The target is a tetratricopeptide repeat protein.

Target sequence: MDGETCLRQAYEAIYQGDFESAVHWFGQAIEIEPENAAYYHSGSITCARSGKLSLALTYAHRAVELKPNDPIYMLNLRVIMSKARIANARHLLAGDSPDVEKSIALLKEASQLDPLSAEANLLLGILYRMQRNYKLALDCLRNALQLEPQHEEAKRLLHEVRAERRRLLKQQYSHYHSRRNR

Starting minibinder sequence: MAEEIERLLKRLRELAEESGKYEHQGLFLDQLDERAKRAKNNPKAQKALIKVLRIFVKYLEKEVEEAERKR

The predicted pose of the binder on its target:
């Protein structure tokens, strides 16, 4: 069996929505032709869709290594690096003692790596809301909605943050004008 | 900027077909199409996407020119 036959099997699996089988077939194509950058490139995309970010990074790096001046392979690597930053930030936030500061730094890097990442903007909005930085939270949530206008979580969060900001401003105004404090 | 993105995506598909060596064109191009749809209402995202698409078009134009010289 040659690499092109394995590649055809990978595409058939993708067509059927079986990304696990597709990852297997890209692995077989790579074993047959280990210096074929295109197999690593397409394998990395498929691995990322399957949730295998560590393998996706390995494949994307190898494609760039094999063809270091190919901007398509470099863009794909940047997109996968962005996804990995987001996954790391989510992991840091899921623990018993969330590291909000490091998570913000990772998500900023993710947004720089992939400026079209709605997920990075969404998470930044959530974290800025947690810091009560409502201006930055709203900016990030609006960016996420501009990137994905039908994103229901971003719509809900935007509404919630606007309400929280209004309550804070109303509370400050009522305190300033309270006759009890004159 | 939406019209420019559509023009660049069309050009990119034409160049990918002309090159004949773009083995995984569907997967990558589908991702770019989805990104273009997501960027529709975001000028910052549109500017970033245009910059990326111009790099790809220039790269594939160079690949086609090199293939023609080798004929």
């Amino acid at each position: 069996m040659d690499g092109e036959t394995c590649l055809r099997q990978a595409y058939e699996a993708i067509y059927q929505g079986d990304f696990e089988s597709a990852v297997h077939w890209f692995g077989q194509a790579i074993e047959i032709e280990p210096e074929n950058a295109a197999y690593y490139h397409s394998g990395s995309i498929t691995c990322a869709r399957s949730g295998k970010l560590s393998l996706a990074l390995t494949y994307a790096h190898r494609a760039v290594e094999l063809k270091p001046n190919d901007p398509i392979y470099m863009l794909n690597l940047r997109v996968i690096m962005s996804k990995a930053r987001i996954a790391n930030a989510r992991h840091l936030l899921a623990g018993d003692s969330p590291d909000v500061e490091k998570s913000i730094a990772l998500l900023k890097e993710a947004s720089q790596l992939d400026p079209l990442s709605a997920e990075a903007n969404l998470l930044l909005g959530i974290l800025y809301r947690m810091q009560r930085n409502y201006k930055l939270a709203l900016d990030c949530l609006r960016n996420a909605l501009q990137l994905e206008p039908q994103h229901e979580e971003a719509k809900r969060l935007l509404h919630e943050v606007r309400a929280e900001r209004r309550r804070l401003l109303k509370q400050q105004y009522s305190h300033y004008h309270s006759r009890r404090n004159r | 900027m939406a019209e420019e993105i559509e023009r660049l995506l069309k050009r990119l598909r034409e160049l990918a077909e002309e090159s004949g060596k773009y083995e995984h064109q569907g997967l990558f191009l589908d991702q770019l199409d989805e990104r273009a749809k997501r960027a529709k209402n975001n000028p910052k995202a549109q500017k970033a996407l245009i910059k990326v698409l111009r790099i790809f078009v220039k790269y594939l134009e160079k690949e086609v020119e090199e293939a023609e010289r080798k004929r």

Every structure and binding outcome here comes from computation rather than experiment.

Problem: Is the L27V, Y59Q variant worth pursuing for binding?

Solution: No, it is predicted to bind worse than the starting design, which remains the incumbent. Originally, Leu27 in the binder's second helix rests against target Tyr11, Ile14 and Ser42, while Tyr59 in its third helix hydrogen-bonds to target Asp70 and touches Pro71. The variant cannot be placed reliably on the target. Both mutations shrink a contact surface, but neither can be blamed individually.

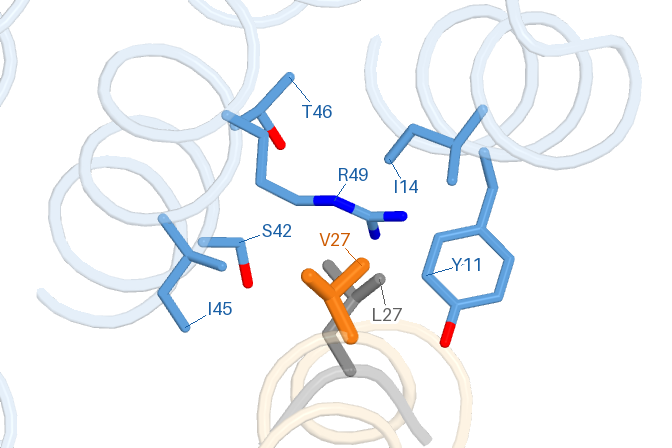
L27V near target Tyr11, Ile14 and Ser42, with the old side chain gray, the new one orange and target residues blue. Here and below, any dashes link polar atoms that lie close in one sampled model; the text follows the consensus of the predictions, so the two can differ.

Problem: Explain what E23R and Y59H together do to binding.

Solution: They greatly enhance predicted binding, and both enter the incumbent. In the second helix, Arg23 replaces a like-charge encounter with target Glu4 by a salt bridge. His59 keeps the tyrosine's contacts with target Asp70 and Pro71. Binder Lys21 also gains a salt bridge to target Asp70, and binder Leu60 meets target Ile72. Relieving repulsion plausibly helps, though the two mutations' shares are unresolved.

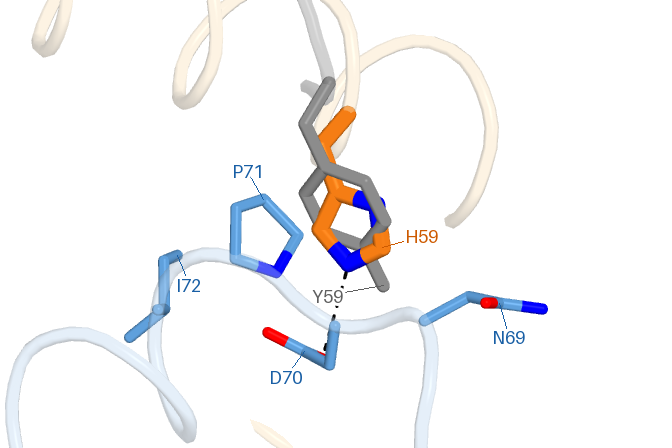
Y59H beside target Asp70, Pro71 and Ile72.

Problem: Could you tell me whether A48I improves affinity for the target?

Solution: No, predicted affinity is steady, and the incumbent stays. Ala48, in the binder's third helix, has no consistent partner, whereas isoleucine reaches target Leu116. This added hydrophobic contact brings no clear benefit here.

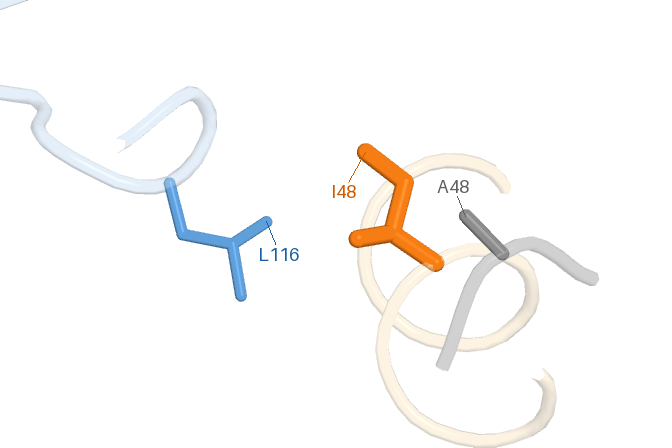
A48I beside target Leu116.

Problem: Predict the outcome of Q25Y on complex formation.

Solution: Complex formation is predicted to be essentially unaffected, so the mutation is dropped. This second-helix position trades hydrogen bonds with target His41 and Ser42 for packing against Ile72. Binder Arg23 gains contacts with target Leu7 and Tyr11, but binder Lys21 and Tyr22 lose their bonds to target Asp70, and Tyr22 leaves Ile72. Gains and losses may cancel.

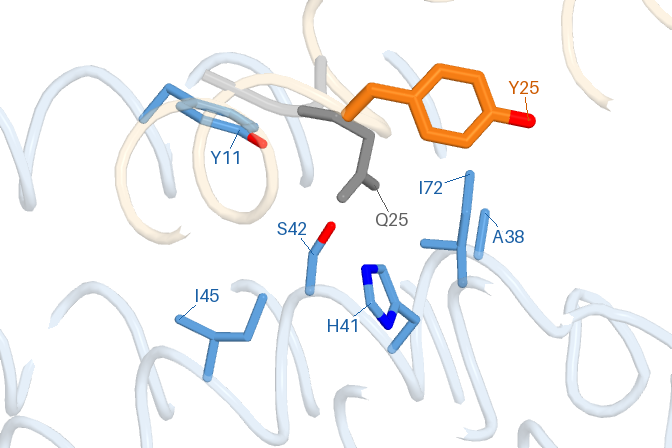
Q25Y among target His41, Ser42 and Ile72.

Problem: Does the R23N variant show enhanced affinity over the incumbent?

Solution: No, modelled affinity is comparable, and Arg23 stays. Asparagine gives up the salt bridge to target Glu4 but lies against target Tyr11, with a backbone hydrogen bond. Binder His24 and Phe28 gain packing, while Lys21 and Tyr22 again release target Asp70. The salt bridge thus seems replaceable, and avoiding a negative charge here may matter more than supplying a positive one.

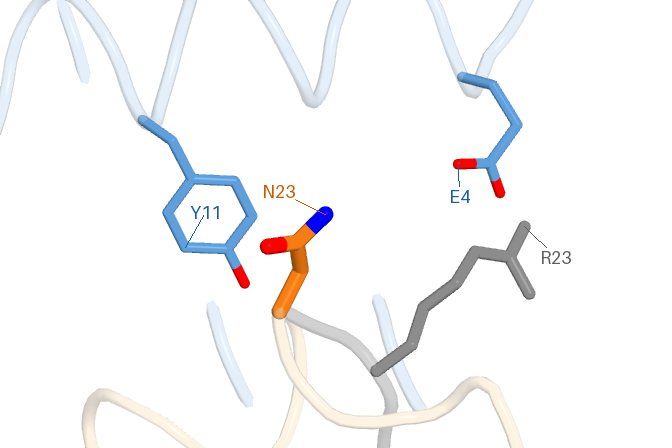
R23N near target Glu4 and Tyr11.

Problem: Rank R35F against the incumbent: which binds more strongly?

Solution: The incumbent, by a wide predicted margin, so it is retained. Arg35, in the binder's second helix, forms a salt bridge with target Asp114 and leans on Leu116. Phenylalanine preserves only the Leu116 contact, suggesting that the charge pairing is what makes arginine valuable.

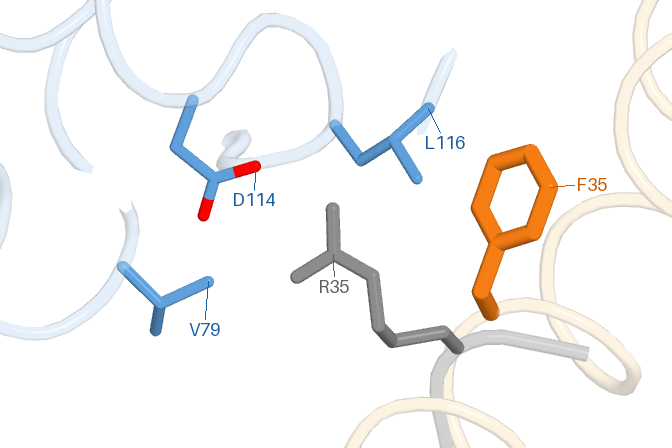
R35F beside target Asp114 and Leu116.

Problem: Is the Y22W variant worth pursuing for binding?

Solution: No, it is expected to bind worse and is set aside. At this second-helix position, tryptophan still touches target Ile72 and Tyr73, but tyrosine's hydrogen bond to target Asp70 disappears, as does binder Lys21's salt bridge. Q25Y and R23N lose both bonds without penalty, so those losses alone do not explain the result.

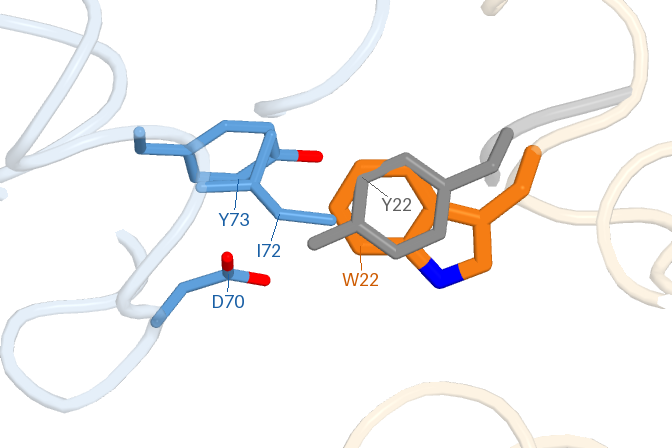
Y22W near target Asp70, Ile72 and Tyr73.

Problem: Explain what F28V does to binding.

Solution: It severely impairs predicted binding, so Phe28 stays. This ring projects from the binder's second helix onto target Ile72, and with valine no dependable bound arrangement emerges. The short, branched side chain probably cannot fill the same hydrophobic space.

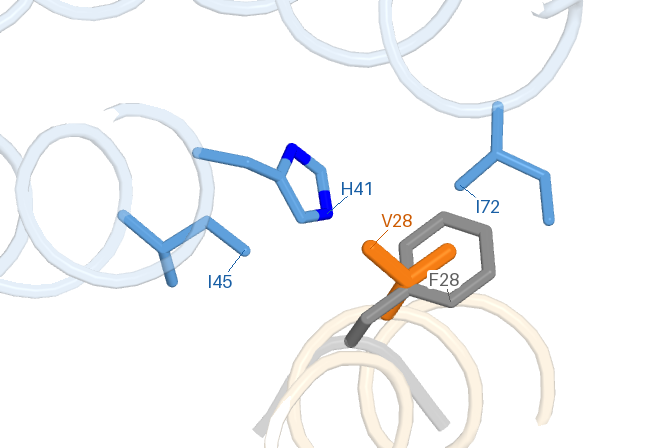
F28V among target His41, Ile45 and Ile72.

Problem: Could you tell me whether V52Q improves affinity?

Solution: Yes, computed affinity improves, and the variant becomes the incumbent. Val52, in the binder's third helix, only grazes target Leu75, while the longer glutamine settles against it. That reach may account for the gain, which comes despite binder Gln25 losing its hydrogen bond to target His41.

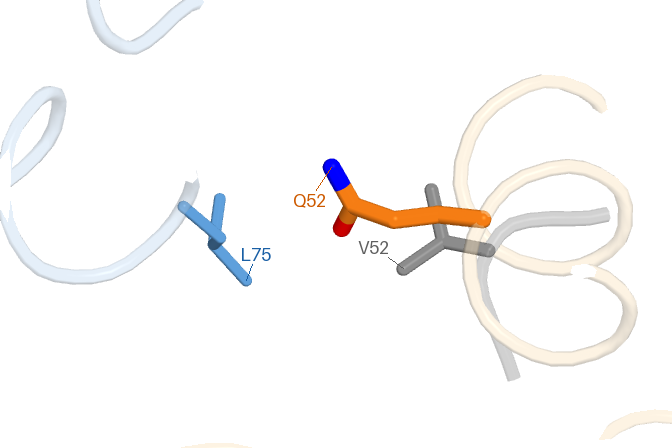
V52Q beside target Leu75.

Problem: Predict the outcome of A48I on complex formation now that Gln52 is present.

Solution: Complex formation is predicted to be favoured, and Ile48 is carried forward. Where alanine has no lasting contact, isoleucine meets target Pro115, and binder Phe28 gains contact with target Ile45. The same mutation is neutral alongside Val52, so its value appears to depend on this neighbour one helical turn away.

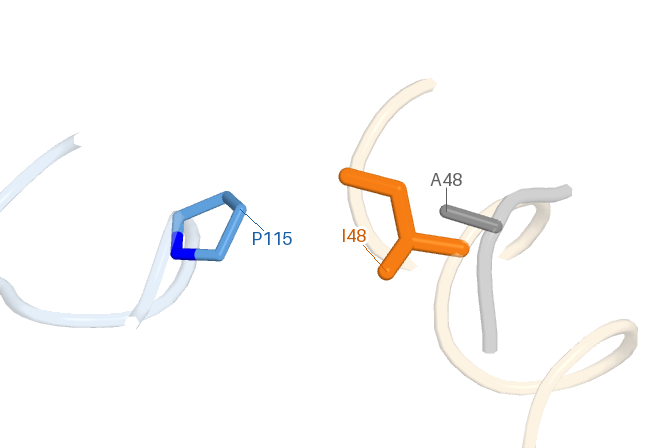
A48I beside target Pro115.

Problem: Does the L27F variant show enhanced affinity over the incumbent?

Solution: No, predicted affinity is diminished, and Leu27 is kept. Leucine nestles among target Tyr11, Ile14, Ser42 and Ile45. Phenylalanine keeps the other three partners but exchanges Ser42 for Arg49. The rigid ring may fit this site less snugly than leucine does.

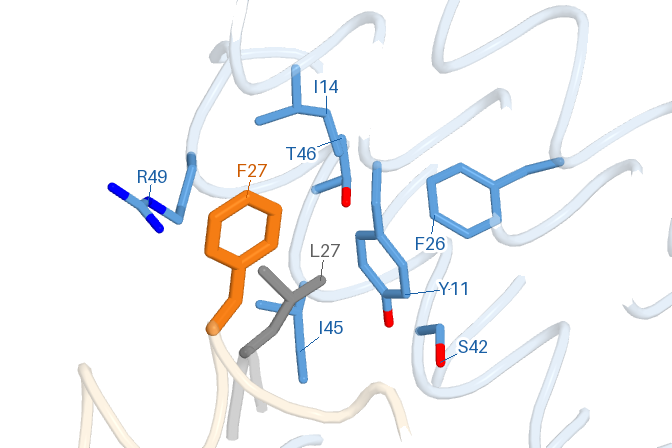
L27F among target Tyr11, Ile14, Ser42, Ile45 and Arg49.

Problem: Rank N42S against the incumbent: which binds more strongly?

Solution: The variant appears stronger in the prediction and takes over. Asn42, in the loop before the binder's third helix, rests on target Gln146. Serine hydrogen-bonds to that residue's backbone and touches target Pro149, while binder Lys44 and Ala45 gain contact with target Leu147. A smaller polar side chain may let this region sit closer.

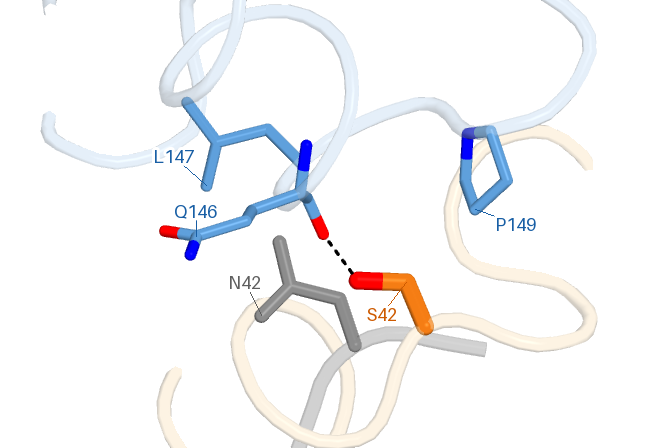
N42S near target Gln146, Leu147 and Pro149.

Problem: Is the Q31F variant worth pursuing for binding?

Solution: Not for binding, which is predicted to be about the same, so the incumbent stands. Gln31, in the binder's second helix, brushes target Ile45 and Asn76, whereas phenylalanine lies against target Val79. The new hydrophobic contact seems to be worth little more than what it replaces.

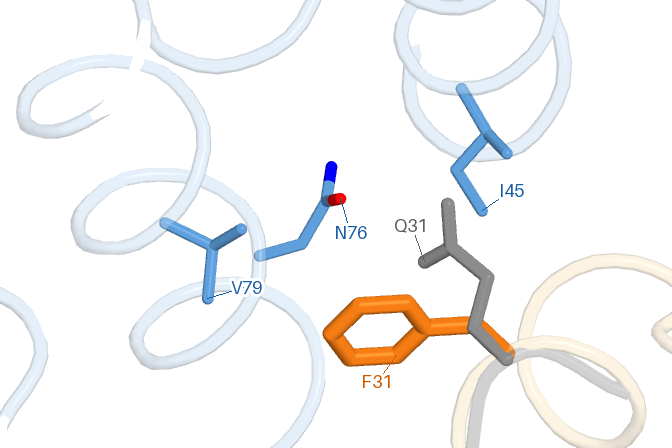
Q31F among target Ile45, Asn76 and Val79.

Problem: Explain what Q25H does to binding.

Solution: It enhances modelled binding and joins the incumbent. By now binder Gln25 only skims target His41, Ile72 and Tyr73, and histidine merely grazes Ile72. Binder Arg23 gains packing against target Leu7 and Arg8, though this brings two positive charges close. Any benefit may be indirect, since histidine's own contacts do not explain it.

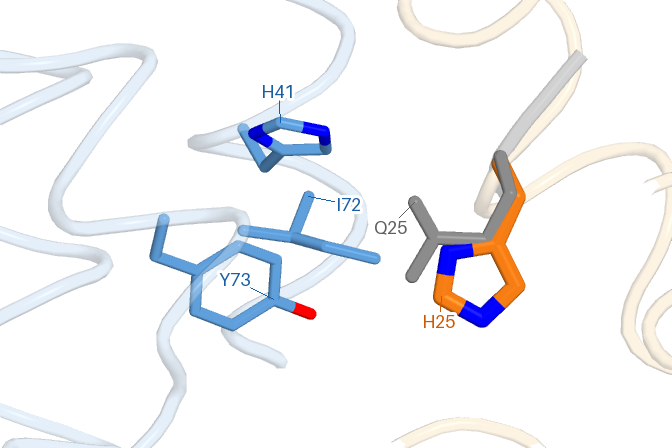
Q25H near target His41, Ile72 and Tyr73.

Problem: Could you tell me whether K40A improves affinity?

Solution: No, expected affinity holds steady, and Lys40 remains. This binder loop residue scarcely reaches target Pro149, and alanine makes equally faint contact with Pro149 and Gln150. The position appears peripheral to the interface.

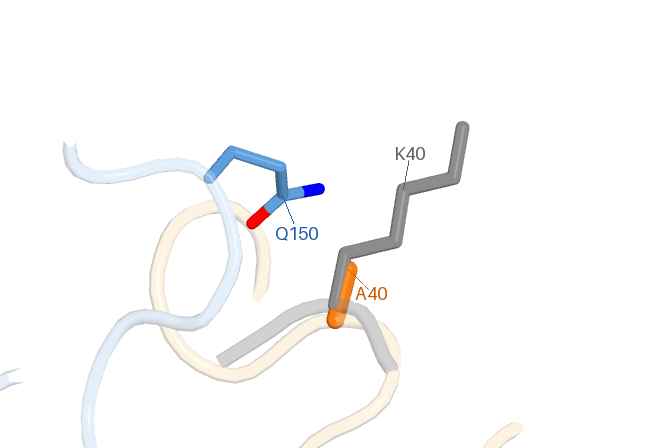
K40A near target Gln150.

Problem: Predict the outcome of Q52D on complex formation.

Solution: It is predicted to leave complex formation largely unaffected, so Gln52 is kept. The shorter aspartate almost loses touch with target Leu75. Binder Arg38 gains a salt bridge to target Glu148, while binder Lys44 leaves target Leu147. The new bridge may offset lost packing, and firm contact between position 52 and Leu75 seems not to be essential.

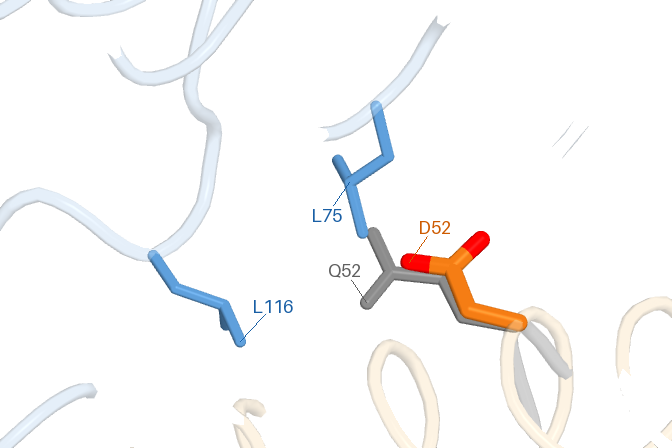
Q52D near target Leu75 and Leu116.

The best design overall carries E23R, Q25H, N42S, A48I, V52Q and Y59H. It is predicted to bind far better than the starting design, with a confidently modelled interface.

Final sequence: MAEEIERLLKRLRELAEESGKYRHHGLFLDQLDERAKRAKNSPKAQKILIKQLRIFVKHLEKEVEEAERKR

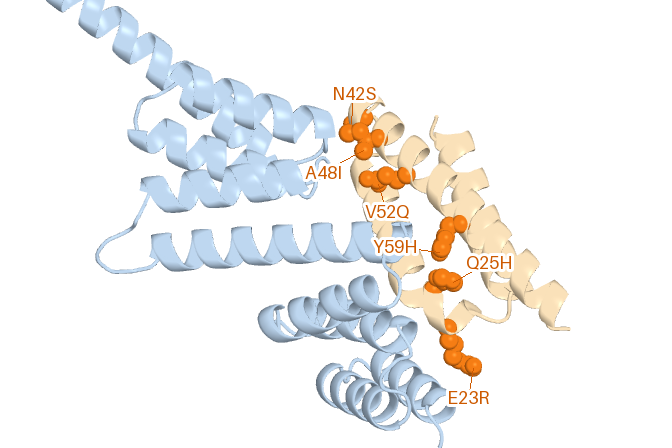
The final complex, with the target pale blue, the binder pale orange and side chains that differ from the start as orange spheres.

The predictions favour a hydrophobic centre on the binder's second helix. Leucine at 27 suits target Tyr11, Ile14 and Ile45, while phenylalanine at 28 covers target His41, Ile45, Ile72 and Leu75. From the third helix, binder Ile55, Phe56 and Leu60 extend this packing over target Pro71 and Ile72, although no trial varies them. Isoleucine at 48 is favoured near target Pro115 and Leu116 when glutamine occupies 52.

Around that centre, the predictions favour arginine at binder position 35 to pair with target Asp114, and a small hydrogen-bonding serine at 42 for the backbone of target Gln146. Histidine at 59, bonded to target Asp70, is favoured together with arginine at 23, where neutral asparagine does about as well. Histidine is preferred at 25, for unclear reasons, while positions 31 and 40 tolerate the mutations tried.

The predictions argue against shrinking binder Phe28 to valine, replacing Arg35 with an uncharged ring, enlarging Leu27 or Tyr22, and combining L27V with Y59Q. An acidic side chain facing target Glu4 is probably also best avoided.